Nanobody substitutions against the epsilon subunit of an F-type ATPase

Target, F-type H+-transporting ATPase subunit epsilon from Peptostreptococcus: MFKLKVVTPHKTFYDEIAEMVIFKTIVGDRAILRGHVPIVTGIKEGKLKIKKDGKFMYAEIGNGFVTVDPNSETVIVTERAEWGAEE

Starting binder, a nanobody (VHH) of 123 residues: QVQLVESGGGLVQAGGSLRLSCTASGRTISTLAMAWFRQAPGKERDRVSAITALGSSTWYHDSVKGRFTISRDNAKNTVYLQMNSLKPEDTAVYYCAATDGYRIRSEEDVDYWGQGTQVTVSS

The predicted pose of the binder on its target:
């Protein structure tokens, strides 16, 4: 498990522990789990999947970027975020 | 844009019960995190209870645990606060609150407020 924060210009959308987060990039989907190497990379608008307590939650997000630090702390910065995205 | 309207407040004797309702319009509550806050005269507004977006988790202030229950009814687009075993110290204006984010931890997380409904508990 790792800390995940998802922020928009207007608010912190998500600031909780997560088991996995999956987002779109220009080369395909990428998953972040505990122990992922540090990266900074772009996010393409679309589905965001967050695994917490054994269940996936789904959101629609805009374009943005993600950072993963050496402690697996993950920050997604995006133009928009909304729960209830399609499965 | 979300509009929140509280109802169900009033005067009740100690030991009694009330159920507060907060009906949302403009958006379904299933994708909102919801909370109840209260403000007694001369006090800061405090979080009483909260329920996360998607409804997976609830939280209660220690002073109300076991007595108050937050729930939601997505079909009626309404969140409830069932208040049992009421005490005079529960007297306050109760506010419904919501956010587009996952959880309400404090007032800073709140995007939408209701107007408040008075609850008065007499001895």

The site lies on the target's β-strands and comprises the stretch K11, T12, F13, Y14, D15 and E16, together with K52, K55, M57, E82 and W83. It mixes aromatic and aliphatic surface with charges of both signs. The starting nanobody meets it with T31 from CDR1, A53 and L54 from CDR2, and several CDR3 residues between D100 and D111. Positions are counted sequentially along each chain, with no antibody numbering scheme. Every structure and reported effect comes from computational prediction, and none is measured.

Variant 1. G101S and Y102R, made together in CDR3 of the starting design, rank worse. In the starting design G101 only grazes target K11, T12, F13 and W83. Y102 is far more involved, forming a backbone-to-backbone hydrogen bond with target F13 and lying against Y14, E16, K52, M57 and W83. The variant has no reliable bound structure, so its contacts cannot be read. Replacing a broad aromatic ring with a flexible cation beside target K52 is a plausible cause, but the two substitutions are not separated. Neither is kept.

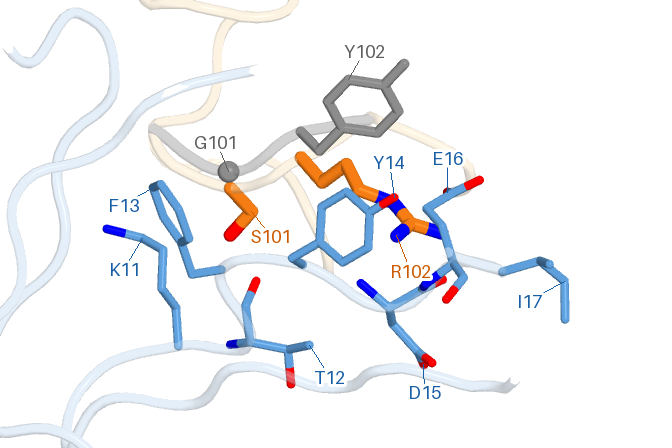
Y102R and G101S are overlaid on the earlier design's pose near target K11 through I17, with old side chains gray, new ones orange and target residues blue. Each close-up shows one of several predicted models, with close polar atoms joined by dashes; a bond that most other predictions lack is treated as absent in the text.

Variant 2. With D100L in CDR3, the prediction is essentially unchanged. The aspartate rests against target K11, forms a salt bridge with it and makes a backbone hydrogen bond to target W83. Leucine has no charge to offer and only brushes K11, F13 and W83. Elsewhere, binder R27 gains a salt bridge with target E82 and binder T99 gains a hydrogen bond to K11, which may offset the loss. The starting design remains the best design so far.

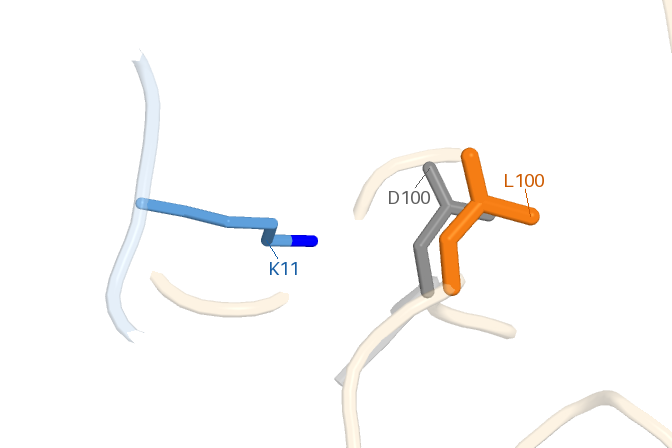
D100L is shown beside target K11.

Variant 3. The pair T31V and R105H comes out behind in the prediction. T31, in CDR1, normally sits against target W83, while R105, in CDR3, forms a salt bridge with target E16 and hydrogen bonds to the backbone of D15. The model cannot place this variant with confidence. Valine keeps the shape of threonine without its hydroxyl, and histidine is shorter than arginine and mostly uncharged at neutral pH. Either change could be responsible, and both are dropped.

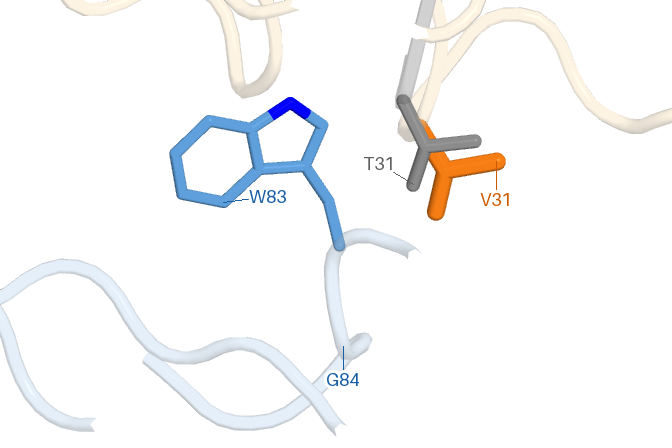
T31V is shown near target W83 and G84.

Variant 4. L54P and S56G, both in CDR2, rank about level with the starting design. L54 contacts target M57, and the proline that replaces it reaches both M57 and W83, so a compact nonpolar ring appears to be acceptable on this patch. Position 56 has no consistent contact with the target as either serine or glycine. Binder G101 also picks up a backbone hydrogen bond to W83. The added contacts bring no net predicted gain, and the pair is not carried forward.

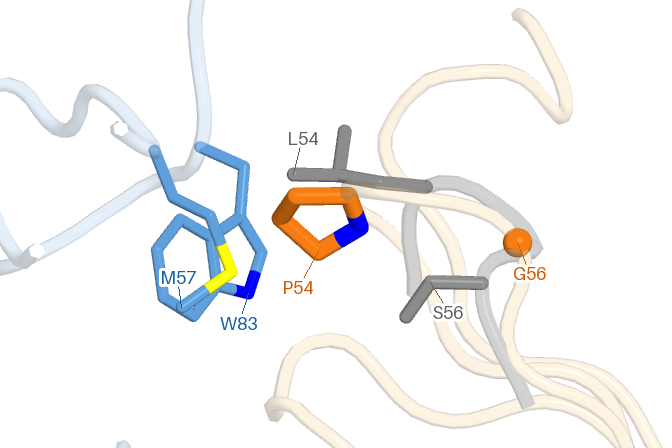
L54P and S56G are shown with target M57 and W83.

Variant 5. G101K is predicted to bind more weakly. The glycine lies just at the edge of contact with target K11, T12, F13 and W83, and with lysine in its place no dependable binding arrangement emerges. A long, positively charged side chain may be a poor match for a spot lined by two aromatic residues and the target's own lysine. The best design so far keeps its glycine.

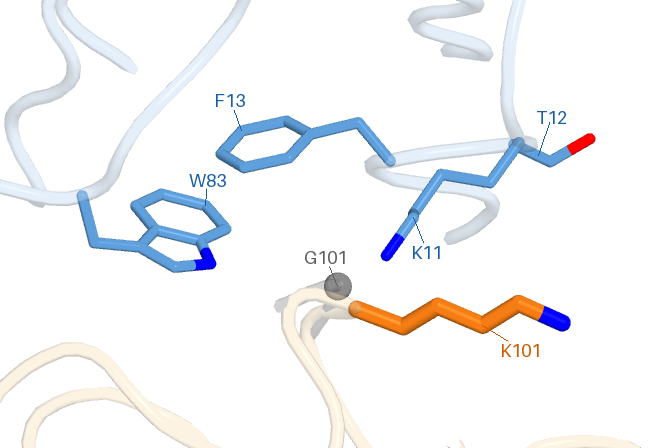
G101K is shown among target K11, T12, F13 and W83.

Variant 6. Predicted affinity is far lower for T99H combined with Y102F. In CDR3, T99 makes only marginal contact with target K11, whereas Y102 spans the site from F13 and Y14 to M57 and W83. The position of the variant on the target is uncertain. Phenylalanine retains the ring and loses only the hydroxyl, which might matter near target E16 and K52. Alternatively, the bulkier histidine might disturb the base of the loop. The result cannot be assigned to either substitution, and both are discarded.

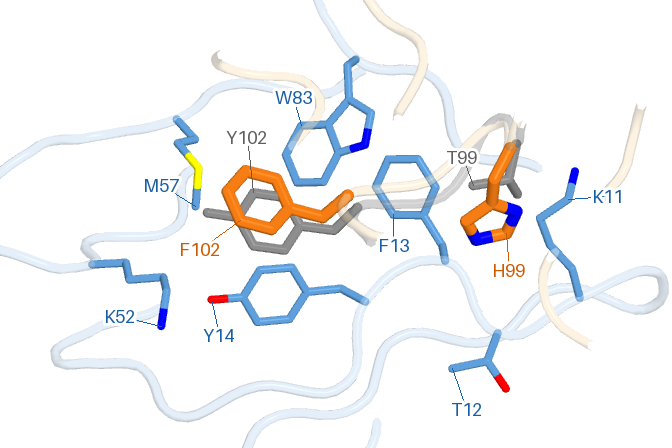
Y102F and T99H are overlaid on the earlier design's pose, with target K11 through Y14, K52, M57 and W83.

Variant 7. T31L ranks far worse than the starting design. The threonine lies against target W83, and the leucine variant yields no trustworthy complex. Although leucine is often a good partner for tryptophan, it is longer than threonine and cannot hydrogen bond through its side chain. Variant 3 also removed this hydroxyl and fell behind, though with a second substitution present. The position may therefore prefer a small, polar residue, and T31 stays.

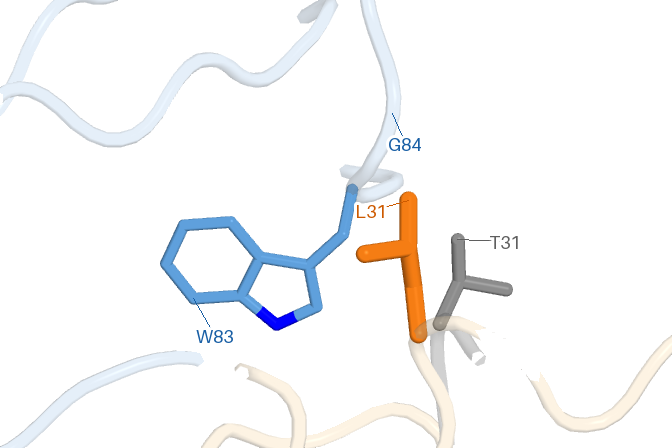
T31L is overlaid on the earlier design's pose next to target W83 and G84.

Variant 8. R105L lowers the predicted affinity. Arginine here makes two polar interactions, the salt bridge with target E16 and the hydrogen bond to the D15 backbone. Leucine can make neither and has no lasting contact with the target. This acidic edge of the site seems to call for a long, positive hydrogen bond donor, a reading that also fits the decline of the histidine-containing variant 3. R105 is retained.

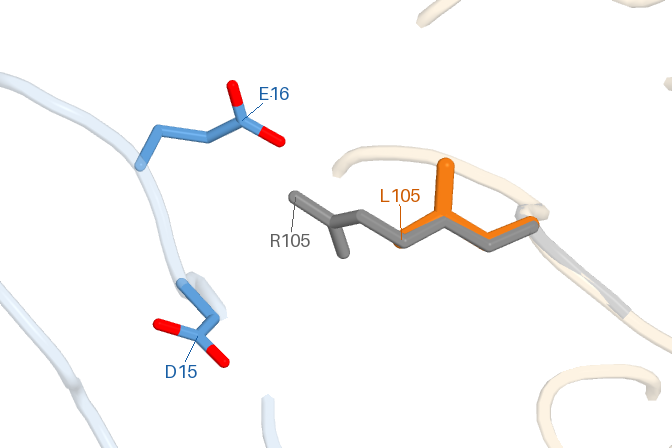
R105L is shown opposite target D15 and E16.

Variant 9. D111K, near the end of CDR3, comes out far behind in the prediction. The aspartate forms a salt bridge with target K11, and after the charge reversal the model finds no convincing way to seat the nanobody. The likely reason is that an attraction is replaced by repulsion between two lysines. Removing the other salt bridge to K11, from binder D100, had no net cost in variant 2, but that substitution introduced no positive charge. D111K is rejected.

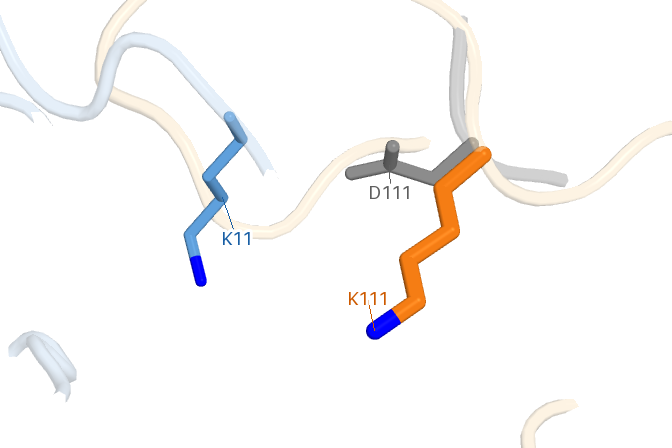
D111K is shown with target K11.

Variant 10. The G101Y variant is predicted to bind much more weakly. Where glycine skims target K11, T12, F13 and W83, tyrosine leaves the complex without a well-defined structure. A large, rigid ring may need more room than this spot offers, and it could displace the neighboring binder Y102 from the target strand. Both lysine and tyrosine extend far from the backbone, which may be their shared problem. The starting design is still the best design so far.

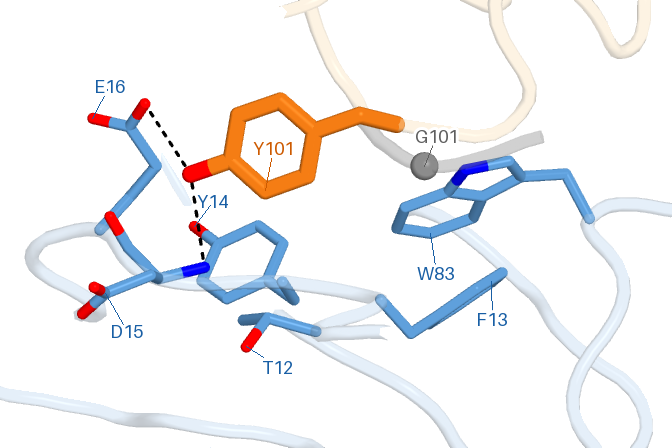
G101Y is shown alongside target T12 through E16 and W83.

Variant 11. Y102E ranks much worse. This substitution acts alone on the tyrosine that pairs with the backbone of target F13 and lies against Y14, E16, K52, M57 and W83. No credible bound arrangement is obtained. Glutamate probably cannot cover the nonpolar surface that the ring does, and it brings a negative charge close to target E16. All three variants that replace Y102 have lost ground, and this one points to the tyrosine itself as important. It stays in place.

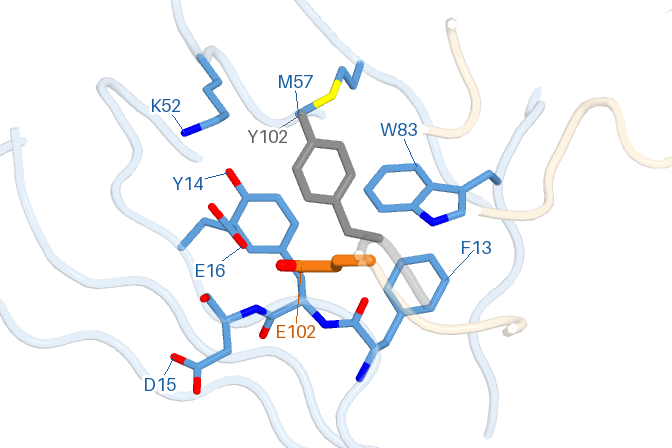
Y102E is overlaid on the earlier design's pose among target F13 through E16, K52, M57 and W83.

Variant 12. For A53P in CDR2, predicted affinity falls sharply. The alanine touches target W83, while the proline variant cannot be positioned reliably. Proline restricts the backbone and removes its amide hydrogen, so it may distort the start of the loop. It was tolerated one position along in variant 4, which suggests that its effect depends on the local backbone shape. A53 is kept.

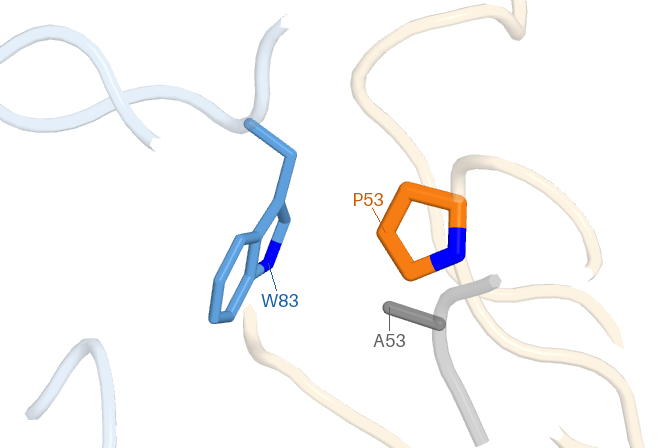
A53P is shown next to target W83.

Variant 13. D111W comes out behind the starting design in the prediction. Tryptophan gives up the salt bridge with target K11 and instead leans on H10 and K11. That packing apparently does not make up for the lost charge pairing. The decline is smaller than with D111K, consistent with an acid being preferred here, a neutral residue costing something and a positive one costing more. D111 remains.

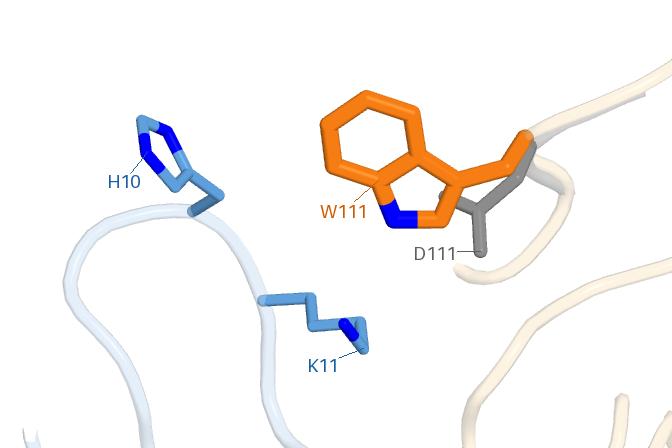
D111W is shown with target H10 and K11.

Variant 14. G101V is predicted to bind more tightly. The glancing contacts of glycine give way to real packing of valine against target K11, T12 and F13. Valine is short, nonpolar and β-branched, so it plausibly fills the gap beside the strand without the reach of lysine or tyrosine. Its preference for an extended backbone may also help binder Y102 pair with F13. The earlier losses at position 101 thus seem to reflect the side chains chosen, with no strict need for glycine. This variant becomes the best design so far.

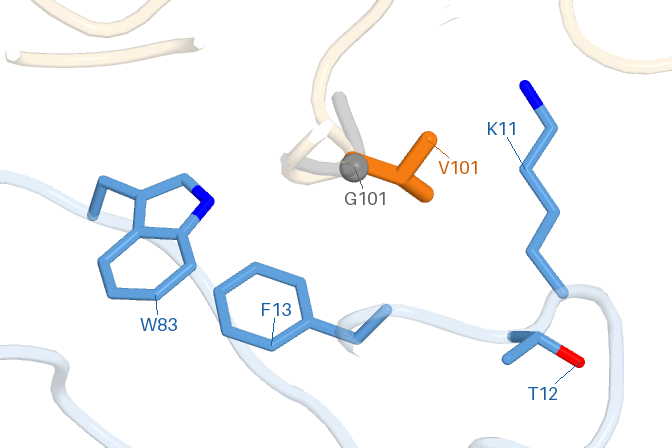
G101V is shown among target K11, T12, F13 and W83.

Variant 15. Adding G55L in CDR2 to the V101 design raises the predicted affinity. Binder G55 has no persistent contact with the target, but leucine settles against target K52, K55 and M57. Lysine has a long hydrocarbon stem below its charged tip, so two lysines and a methionine can offer a useful nonpolar surface. Binder A53 loses its contact with target W83, and the new packing appears to outweigh that loss. The best design so far now carries V101 and L55.

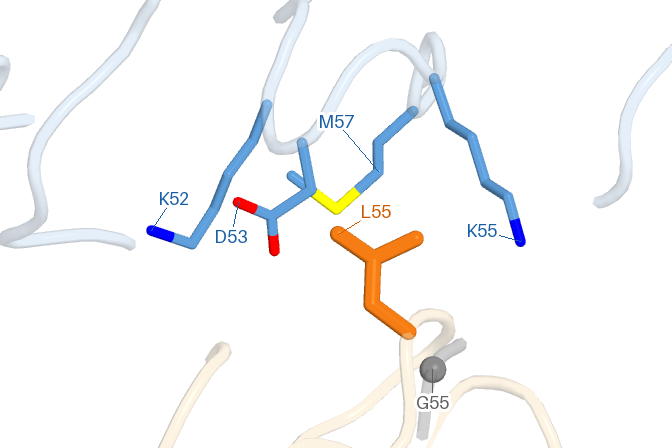
Binder G55L is shown with target K52, D53, K55 and M57.

Variant 16. R103S, made in CDR3 of the V101 and L55 design, ranks far worse. The arginine forms a salt bridge with target E16, whereas the short, neutral serine makes no stable contact. Binder Y102 also stops packing against target K52, so R103 may help to hold its neighbor in position as well as supplying a charge. R105 is still present but evidently does not compensate in the prediction. The substitution is not kept.

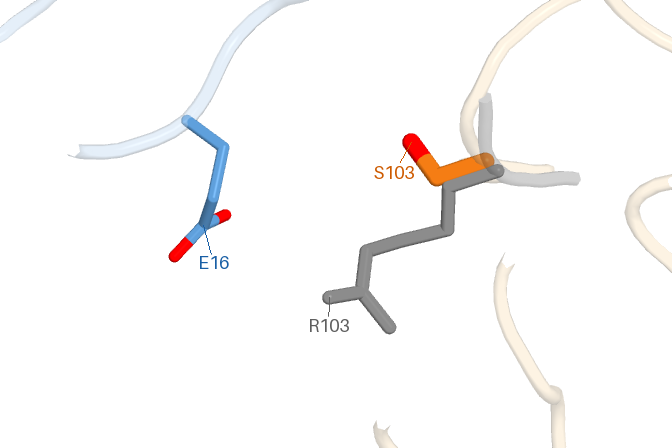
R103S is shown opposite target E16.

Variant 17. L54P and D100L, added together to the V101 and L55 design, come out ahead in the prediction. In this background L54 already contacts target M57 and W83, and proline keeps both. D100 enters with only its backbone hydrogen bond to W83, which is lost as leucine lightly touches target F13 and W83. Binder D109 gains a backbone hydrogen bond to target K11. These contacts do not clearly explain the improvement. Proline may stiffen CDR2, and the aspartate may be easier to give up once it no longer pairs with K11, but neither substitution is tested alone in this background. Both appeared in earlier variants that made no headway, which suggests that their value depends on the residues around them. Both are carried forward.

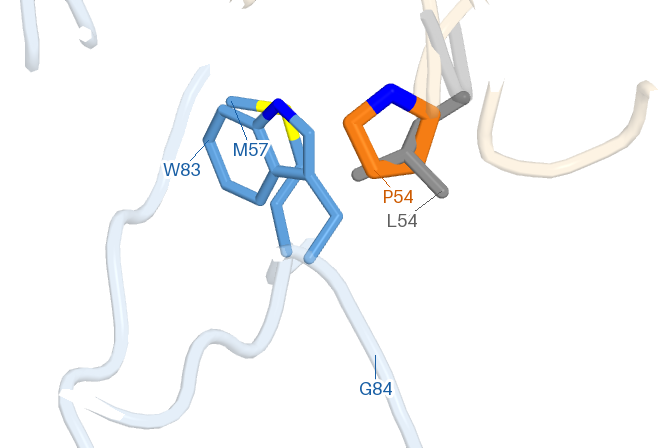
L54P is shown with target M57, W83 and G84.

The best design overall is variant 17, which differs from the start by L54P, G55L, D100L and G101V. It ranks far better than the starting design, and its interface is predicted with confidence.

Final binder sequence: QVQLVESGGGLVQAGGSLRLSCTASGRTISTLAMAWFRQAPGKERDRVSAITAPLSSTWYHDSVKGRFTISRDNAKNTVYLQMNSLKPEDTAVYYCAATLVYRIRSEEDVDYWGQGTQVTVSS

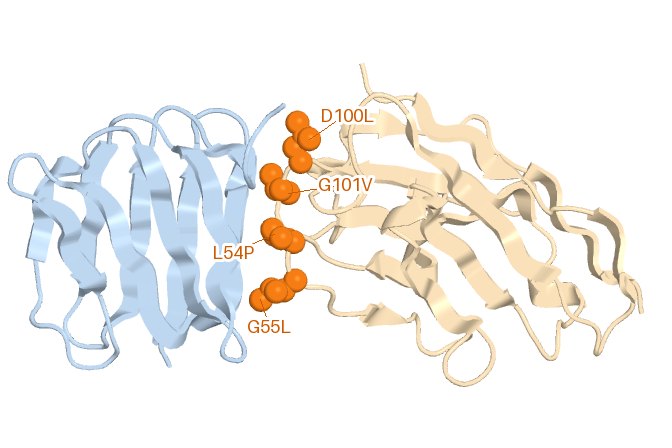
The whole final complex is shown with the target pale blue, the binder pale orange and the side chains that differ from the start as orange spheres.

For this target, the predictions favor a CDR3 that lies along the strand from K11 to E16. Binder Y102 is its center, pairing with the backbone of target F13 and covering Y14, E16, K52, M57 and W83. Beside it, position 101 does best with compact, nonpolar valine against target K11, T12 and F13. Complementary charges flank this core: binder R103 and R105 meet target E16, and binder D111 meets target K11. The final model also has a backbone hydrogen bond from binder D109 to K11 and a salt bridge from binder R27 to target E82, although neither position was varied.

Outside CDR3, the predictions favor leucine at binder position 55 against target K52, K55 and M57, and the small threonine at 31 against target W83. Proline at 54 and leucine at 100 are favored as a pair once V101 and L55 are present. They disfavor long or bulky side chains at 101, leucine at 31, proline at 53, replacing Y102, removing either arginine that faces E16, and losing the acid at 111, especially to a positive charge.